The target is an AsnC family transcriptional regulator from Hyphomicrobiaceae.

Its sequence: MLNLYLFIELLGAANPTAVLNEIKALDVESCDIRNVVQLADDKLVAHVDCENGAAATRVVVEDITGVEGVVQTNIIAVVEPTKD

Our starting antibody Fv, with heavy (H:) and light (L:) chains each numbered sequentially: VH: EVQLLESGGGLVQPGGSLRLSCAASGFTISDYVMSWVRQAPGKGLEWVSSIYGLFDVSYYADSVKGRFTISRDNSKNTLYLQMNSLRAEDTAVYYCARLSEPGLSPGIAIDVWGQGTTVTVSS VL: QAVLTQPASLSASPGASASLTCTLRSGFNVGYYYIYWYQQKPGSPPQYLLRYRTDSYKQQGSGVPSRFSGSKDASANAGILLISGLQSEDEADYYCMIFDRPSYVFGGGTKLTVL

Structure prediction before any mutation:
């Protein structure tokens, strides 16, 4: 599993609570959207767990970026469970 | 210094194939989203394809989907574009390009460009 | 299917200002997008100039003079590149670009002539 932390820029006129709830409600087969929190009037942070890197890329590029009111999605951290 | 150097262009007949190469230096190609952008003679810029990060997820313009394949060889720090079933409208200068920040972030600037390689598709 | 439309040509005098427009097709809201701008001189690849979403969310490209700036005209659904204090070296083709996931979309380009 890959843990992603995303920085999400919103349209200034967007309702951040509505966008947050829409992102939380996404049904993506290979990823689990753990949490979405509002950082500022036009910024969200999302925590997403994905099966693999291909799923992680598609959820960012296609699914989250496609939510109405989202302007830009940036990956700020990838946390790998690689410790033995 | 960050550089991109394309090669593999040439003259080819319709229906033919070519493989373009882009040698990268000054950065690790697998850390970035890489793209191909083309420009037909006397025309504007057209995005062709992008490949994302360590996981090699690829996207294509509709005009090339099913005919072109973007790929990379991380051990050679080299990006490729395999072009099959070439058409006259594929005639262009093909630029190799890098997005401005490492990682998987879509929709950021395309800011490092190669000098381009010319593909001519003609009978 | 986002489409960006730019006028084919524009002329302006040295020392004056040029305002280059980039109109997004109806059905798409220019406010959703960073507008990226590129300069291309003959025989050279494009060079990144700047991006603009709002006055609070913008970026100048490395080494790009401050006389290049971005803005938007929301009523026209358009991005704008302003070049002030025009110099002969500013004569070039200018392209706008957006990301319409998962694709990049370029405008047709404007040839700026400095007379």
């Amino acid at each position: 599993m890959l843990n992603l932390y995303l920085f999400i820029e919103l349209l200034g006129a967007a309702n951040p609570t509505a966008v947050l709830n829409e992102i939380k409600a996404l049904d993506v087969e290979s990823c689990d959207i753990r949490n979405v929190v509002q950082l500022a009037d036009d910024k969200l942070v999302a925590h997403v767990d994905c099966e693999n890197g291909a799923a992680a890329t598609r959820v960012v590029v296609e699914d989250i970026t496609g939510v109405e009111g989202v302007v830009q999605t940036n990956i700020i951290a990838v946390v790998e469970p690689t410790k033995d | 210094e960050v550089q991109l150097l394309e090669s593999g262009g040439g003259l080819v007949q319709p229906g033919g194939s070519l493989r373009l190469s882009c040698a990268a230096s000054g950065f690790t190609i697998s850390d970035y989203v890489m793209s191909w952008v083309r420009q037909a003679p006397g025309k504007g810029l057209e995005w062709v394809s992008s490949i994302y990060g360590l996981f090699d997820v690829s996207y294509y313009a509709d005009s090339v989907k099913g005919r072109f394949t973007i790929s990379r060889d991380n051990s050679k720090n080299t990006l490729y574009l395999q072009m099959n079933s070439l058409r006259a409208e594929d005639t262009a200068v093909y630029y190799c390009a890098r997005l401005s920040e490492p990682g998987l972030s879509p929709g950021i600037a395309i800011d490092v460009w190669g000098q381009g390689t010319t593909v001519t598709v003609s009978s | 299917q986002a489409v960006l439309t730019q006028p084919a040509s524009l002329s302006a005098s040295p020392g004056a200002s040029a305002s280059l427009t980039c109109t997004l097709r109806s059905g798409f809201n220019v406010g959703y997008y960073y507008i990226y701008w590129y300069q291309q001189k003959p025989g050279s690849p494009p060079q990144y100039l700047l991006r603009y979403r709002t006055d609070s969310y913008k970026q100048q490209g490395s080494g790009v003079p401050s006389r290049f700036s971005g803005s938007k005209d929301a009523s026209a659904n358009a991005g704008i590149l302003l070049i002030s204090g025009l110099q002969s070296e500013d004569e070039a083709d200018y392209y706008c670009m957006i990301f319409d996931r998962p694709s990049y979309v370029f405008g047709g380009g404007t040839k700026l002539t400095v007379l």

Every structure and outcome here is a computed prediction, and none has been tested by experiment.

## Round 1

We begin with L:F99Y/L:R101P, which is predicted to be deleterious. In CDR-L3, L:Arg101 lies against the target's Glu62, Thr65 and Gly66 (target residues carry no prefix) and hydrogen-bonds to the Glu62 backbone, while L:Phe99 grazes Val61 and Thr65. Proline cannot donate that bond, which may matter, but the variant gives no reliable pose to inspect. The starting design remains the incumbent, our best so far and the basis of each round until something beats it.

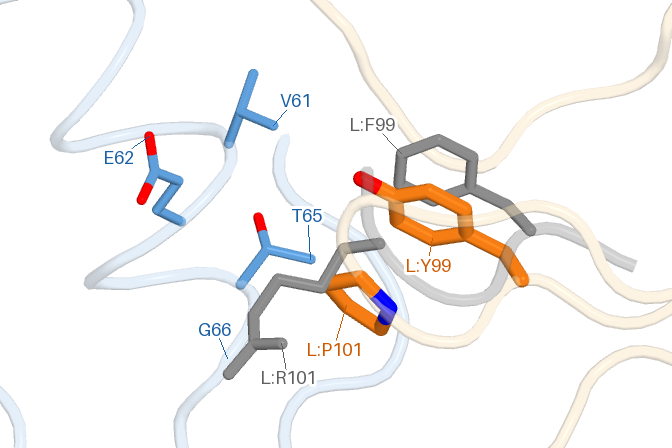
L:F99Y/L:R101P near Val61, Glu62, Thr65 and Gly66, with old side chains gray, new ones orange and target residues blue. Only one of the repeated predictions is pictured each time, with dashes for its possible hydrogen bonds; a bond that most other predictions lack is treated as absent in the text.

## Round 2

H:I108Y/L:Y57N is also predicted to be deleterious. H:Tyr108 gains a hydrogen bond to Asn74, which the isoleucine only brushes. However, L:Tyr57 rests against Glu9, Asp42 and Lys43 and bonds to Asp42, whereas the shorter asparagine hardly reaches Glu9. That loss plausibly outweighs the gain.

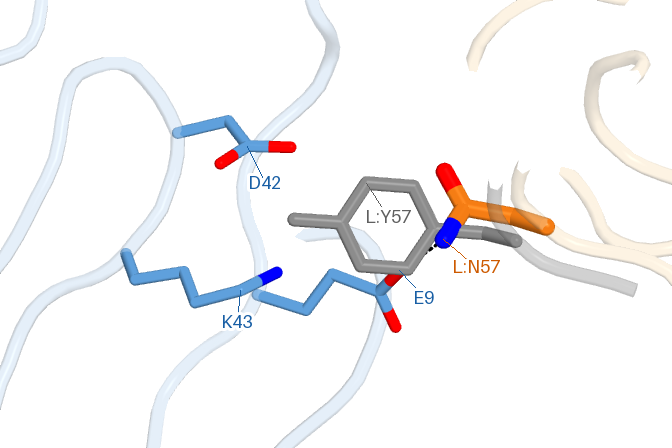
L:Y57N beside Glu9, Asp42 and Lys43.

## Round 3

For L:F99W/L:R101K, the prediction is deleterious. The larger tryptophan settles against Val61, but lysine keeps only the packing with Glu62, giving up arginine's backbone bond and its reach to Thr65 and Gly66. Hydrogen bonds from L:Tyr32 to Glu68 and from L:Arg53 to Leu10 also disappear. Preserving the positive charge apparently isn't enough in this pair.

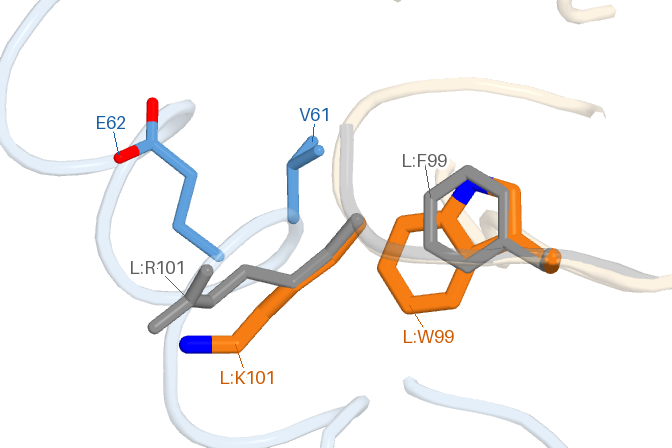
L:F99W/L:R101K near Val61 and Glu62, with the old binder laid onto the new pose.

## Round 4

Next comes H:V57R/L:Y57N, predicted to be strongly deleterious. H:Val57 sits against Ala54 and Thr57 on a target helix, where a long, charged arginine may fit poorly. The other replacement again removes the tyrosine that bonds to Asp42. With no dependable pose, we can't divide the blame.

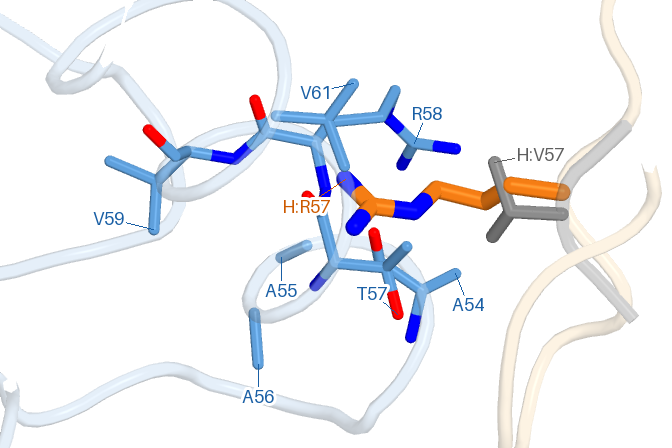
H:V57R near Ala54, Thr57, Arg58 and Val61, with the variant laid onto the incumbent's pose.

## Round 5

H:G107Q/L:R53Y is predicted to be strongly beneficial. In CDR-H3, glycine scarcely meets Gln72, while glutamine lies against it and hydrogen-bonds to the Val71 backbone. In CDR-L2, tyrosine gives up arginine's salt bridge with Glu9 and bond to the Leu10 backbone, but keeps Val71 and adds Leu11, a nonpolar pair that should suit a ring.

Nearby, L:Tyr57 takes over the Leu10 bond, and H:Ser105 switches from the backbone of Ile75 to that of Thr73. We can't credit either replacement alone, and both enter the new incumbent.

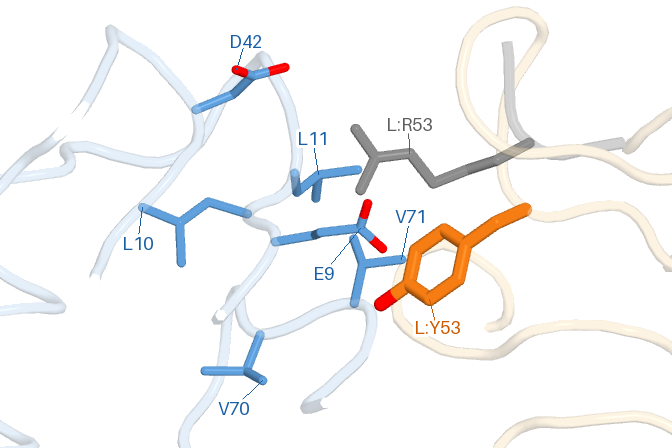
L:R53Y among Glu9, Leu10, Leu11 and Val71.

## Round 6

With H:Y52L/L:Y53R, the predicted effect is strongly deleterious. Leucine replaces a ring that covers Thr57 and Val61, while the return to arginine removes the ring on Leu11 and Val71. Both aromatic surfaces may matter, although no trustworthy pose emerges to tell us.

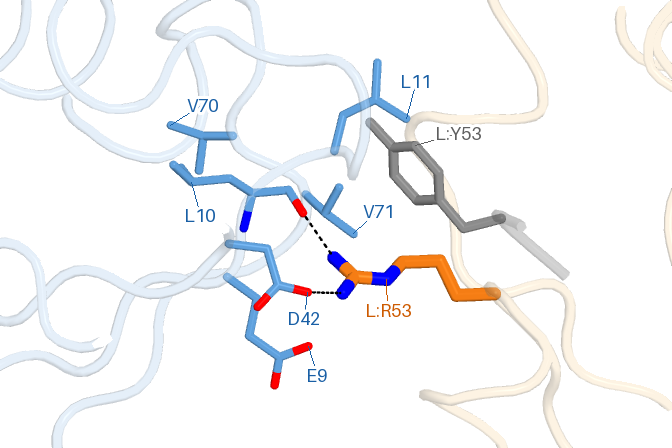
L:Y53R among Glu9, Leu10, Leu11 and Val71.

## Round 7

H:V33T/L:Y57H is predicted to be beneficial. Neither valine nor threonine at H:33 holds a steady target contact. L:His57 keeps Val71 but sheds tyrosine's contacts with Glu9, Leu10 and Asp42. Elsewhere, H:Leu104 gains Val60 and H:Ser105 regains Asn74. Perhaps CDR-H3 seats better, since the local contacts don't explain the improvement. We carry both replacements forward.

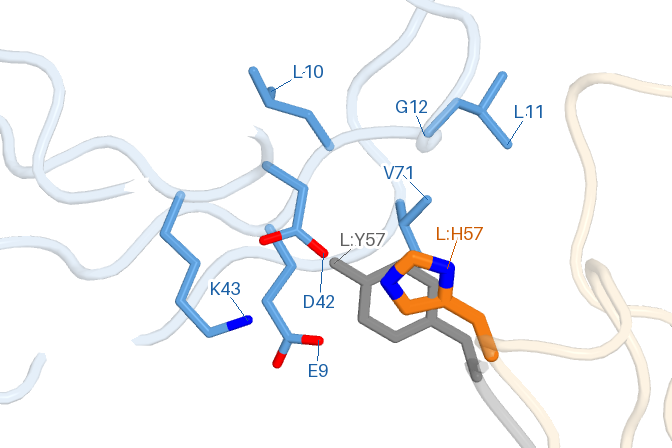
L:Y57H with Glu9, Leu10, Asp42 and Val71.

## Round 8

The pair H:Y59H/H:S105T comes out as deleterious in the prediction. H:Tyr59 leans on Val61 and Glu62 and hydrogen-bonds to the latter, which the shorter histidine only skims. H:Thr105 meets Gln72 and bonds to Asn74, but lacks serine's bond to the Thr73 backbone. H:Gln107 also loses a bond it makes to Thr65 in the incumbent. Either replacement could be responsible.

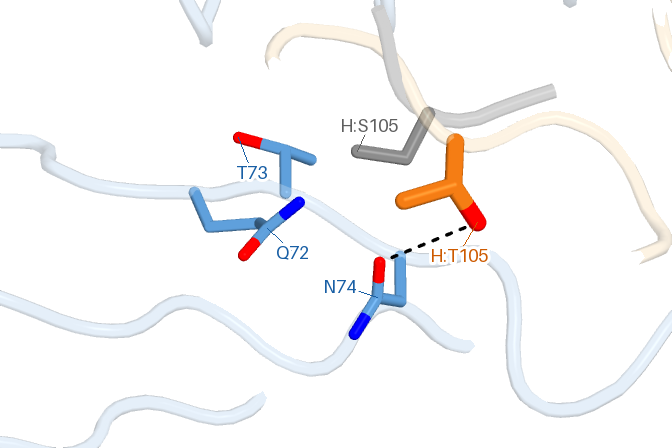
H:S105T beside Gln72, Thr73 and Asn74.

## Round 9

A single replacement, H:P106L, is predicted to be strongly deleterious. Proline touches Val61, and leucine adds Val60, Thr65 and a backbone-to-backbone bond with Thr73. But consider the neighbours: H:Ser105 loses its Thr73 bond, H:Gln107 loses its Thr65 bond, and L:Phe99 leaves Thr65. The compact, rigid proline probably holds the loop in a shape that serves the residues around it.

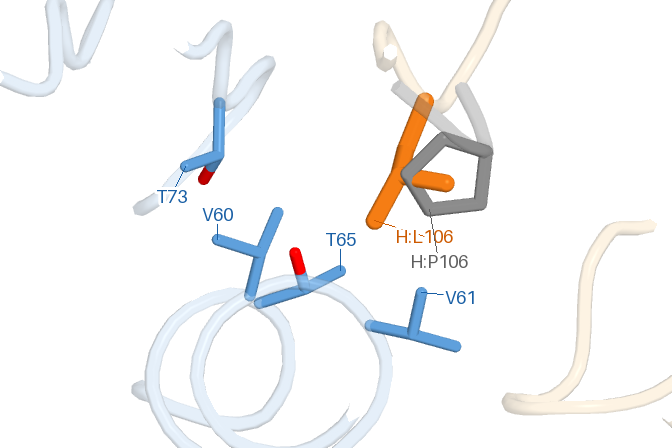
H:P106L among Val60, Val61, Thr65 and Thr73.

## Round 10

H:L104I/H:S105P is predicted to be deleterious. Isoleucine preserves leucine's packing against Thr57, Val60 and Ile75, but its backbone no longer bonds to Asn74. Proline stays against Asn74, yet has neither a hydroxyl nor a backbone NH, and serine's bonds to Thr73 and Asn74 vanish. Since the packing survives, lost hydrogen bonding is the likelier cause.

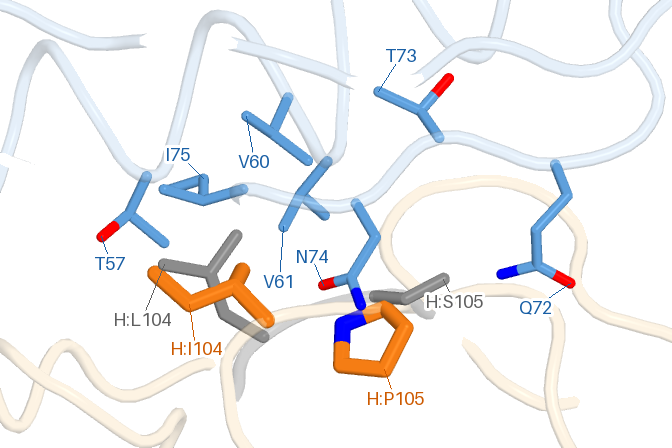
H:L104I/H:S105P with Thr57, Val60, Thr73, Asn74 and Ile75.

## Round 11

For H:Y59F/L:R51T, we get a strongly deleterious prediction. Phenylalanine stays on Val61 and Glu62 and adds Thr57, but has no hydroxyl to bond with Glu62. In the framework, threonine loses the faint touch of L:Arg51 on Gln72. Contacts from H:Leu104 to Val60, H:Gln107 to Thr65 and L:His57 to Val71 also go, suggesting a disturbance well beyond the missing hydroxyl.

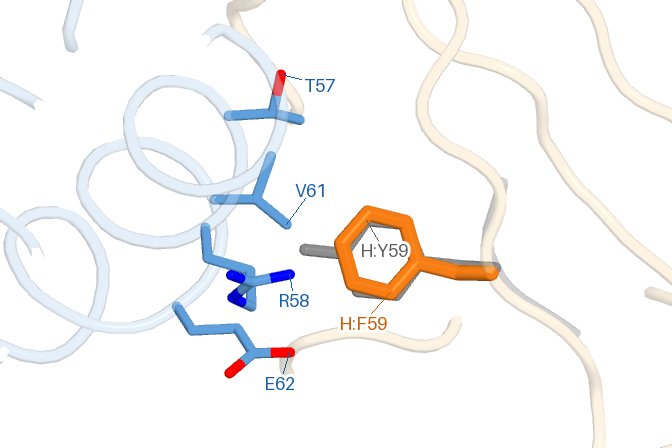
H:Y59F near Thr57, Arg58, Val61 and Glu62.

## Round 12

L:Y34L/L:Y53N is likewise predicted to be strongly deleterious. Both new side chains still reach Val71, but the small, polar asparagine leaves Leu11. Across the interface, H:Phe55 loses Ala56 and H:Leu104 loses Val60. New hydrogen bonds from H:Gln107 and L:Tyr32 don't seem to make up for the lost nonpolar coverage.

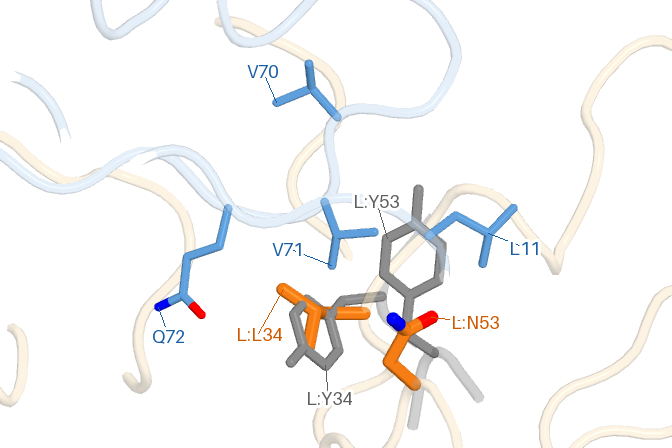
L:Y34L/L:Y53N beside Leu11, Val70, Val71 and Gln72.

## Round 13

On its own, H:L99H is predicted to be beneficial. Neither side chain makes lasting contact with the target, yet L:Arg51 now bonds to Gln72, L:His57 bonds to the Leu10 backbone, and L:Pro102 meets Glu62. The effect is presumably indirect, perhaps through how the base of CDR-H3 sits against the light chain. This variant becomes the incumbent.

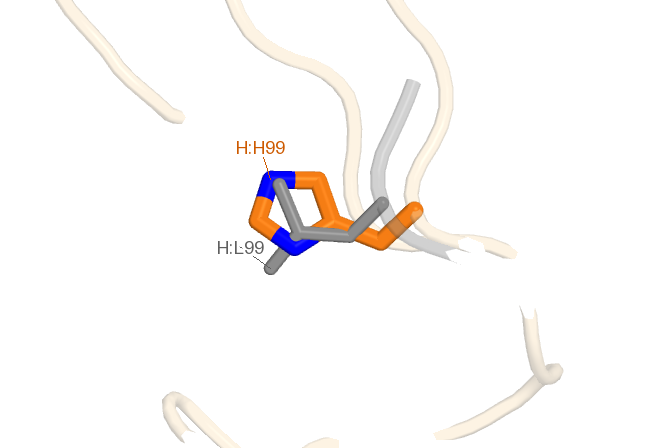
H:L99H, with no target residue close enough to be drawn.

## Round 14

H:S105F/L:Y32H is predicted to be deleterious. Phenylalanine keeps serine's contact with Asn74, but its side chain cannot bond to the Thr73 backbone, and H:Gln107 loses its own bond there too. L:His32 retains Glu68 but lacks tyrosine's contact with Leu11. Both the polar and the nonpolar losses may contribute.

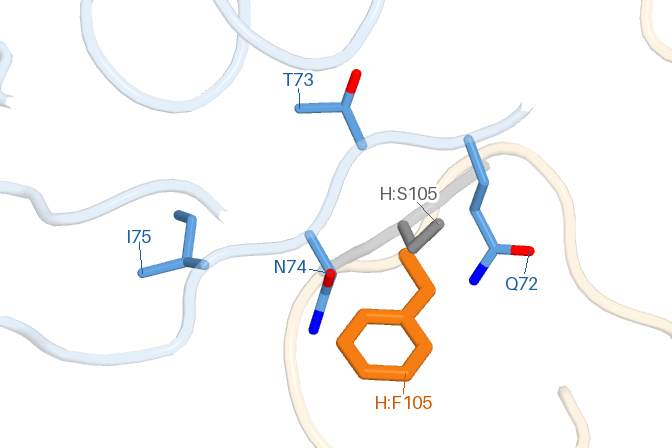
H:S105F along Gln72, Thr73, Asn74 and Ile75.

## Round 15

The prediction for H:S105Q/H:P106F is strongly deleterious. Glutamine bonds to Gln72 where serine bonds to Thr73, and phenylalanine adds Val60 and a backbone bond with Thr73. Meanwhile, H:Gln107 loses its bonds to Thr65 and Thr73. As in round 9, a bulkier residue at H:106 seems to gain contacts at its neighbours' expense, though here it isn't tested alone.

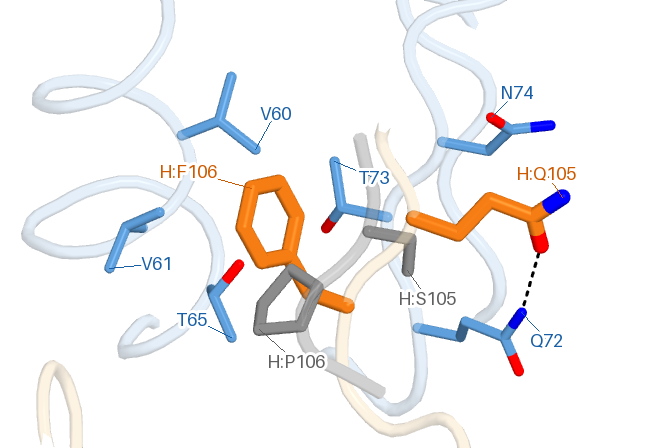
H:S105Q/H:P106F with Val60, Val61, Thr65, Gln72 and Thr73.

## Round 16

Now take H:Q107Y/L:Y34F, predicted to be strongly deleterious. H:Tyr107 lies against Thr65, Val71 and Gln72, but doesn't reproduce glutamine's bonds to Thr65 and the Thr73 backbone. L:Phe34 keeps tyrosine's Val71 contact. Elsewhere, H:Leu54 leaves Ile75, H:Phe55 leaves Val78, and L:Arg51 loses its Gln72 bond. Glutamine's amide, which both donates and accepts hydrogen bonds, may suit this site better than a ring.

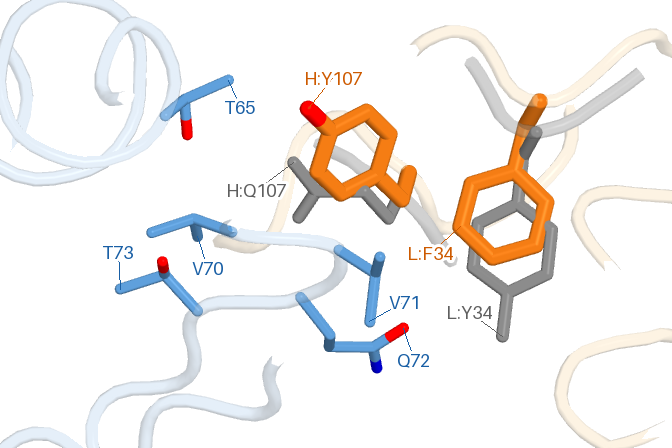
H:Q107Y/L:Y34F near Thr65, Val71, Gln72 and Thr73.

## Round 17

H:S105R/L:F99Y is predicted to be strongly deleterious as well. Arginine stays against Asn74 without serine's Thr73 bond, while L:Tyr99 keeps Thr65 and trades packing against Val61 for a bond to its backbone. H:Gln107 loses its Thr65 bond and its packing against Val71 and Gln72, so the long arginine may be unsettling the loop.

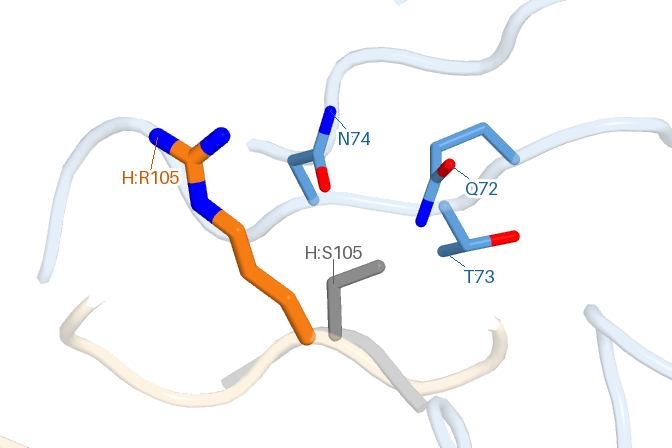
H:S105R beside Gln72, Thr73 and Asn74.

## Round 18

H:G103M/L:T54S is predicted to be neutral. Methionine reaches Asn74, where glycine has no stable contact, and serine grazes Leu11 just as threonine does. L:His57 loses its bond to the Leu10 backbone. Gain and loss may roughly cancel, and the incumbent stays.

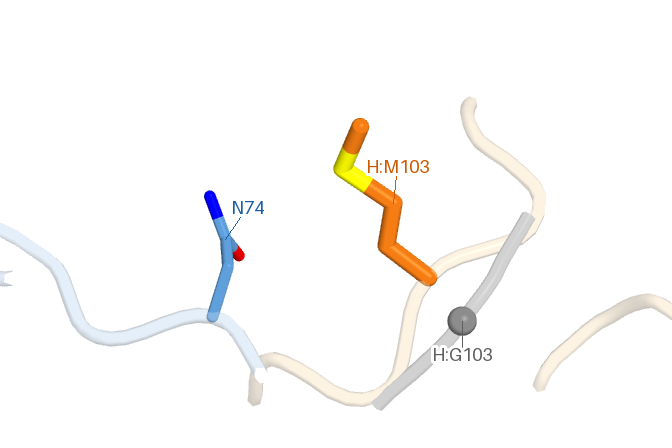
H:G103M next to Asn74.

## What this target wants

The best design is the incumbent from round 13, carrying H:V33T/H:L99H/H:G107Q/L:R53Y/L:Y57H. It is predicted to be far better than the start, with a confidently modelled interface.

Its sequence: VH: EVQLLESGGGLVQPGGSLRLSCAASGFTISDYTMSWVRQAPGKGLEWVSSIYGLFDVSYYADSVKGRFTISRDNSKNTLYLQMNSLRAEDTAVYYCARHSEPGLSPQIAIDVWGQGTTVTVSS VL: QAVLTQPASLSASPGASASLTCTLRSGFNVGYYYIYWYQQKPGSPPQYLLRYYTDSHKQQGSGVPSRFSGSKDASANAGILLISGLQSEDEADYYCMIFDRPSYVFGGGTKLTVL

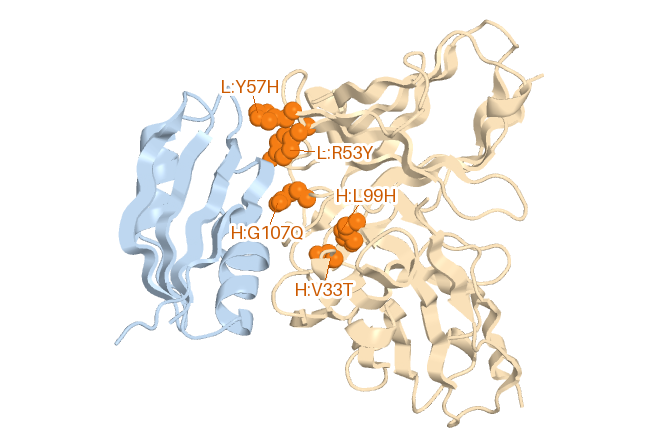
The whole final complex, with the target pale blue, the binder pale orange and side chains that differ from the start as orange spheres.

Along the target strand from Val71 to Ile75, the predictions favor a CDR-H3 with nonpolar H:Leu104, small, hydroxyl-bearing H:Ser105, rigid H:Pro106 and the amide of H:Gln107, which links Thr65 to the Thr73 backbone. Behind them, H:His99 helps without steadily touching the target.

On the helical face, they favor keeping aromatic H:Tyr52, compact H:Val57, and the hydrogen bonds of H:Tyr59 and L:Arg101 to Glu62, with H:Phe55 and L:Phe99 adding nonpolar contact. Around Leu11 and Val71, they favor rings: L:Tyr32, L:Tyr34, L:Tyr53 and L:His57. Most of these preferences rest on paired replacements or modelled contacts, and only H:99 and H:106 are tested alone.

The predictions disfavor extra bulk at H:106, replacing H:Ser105, and shrinking the rings that cover Leu11. Above all, they disfavor gaining local contacts at the cost of the loop's hydrogen bonds to Thr65 and Thr73.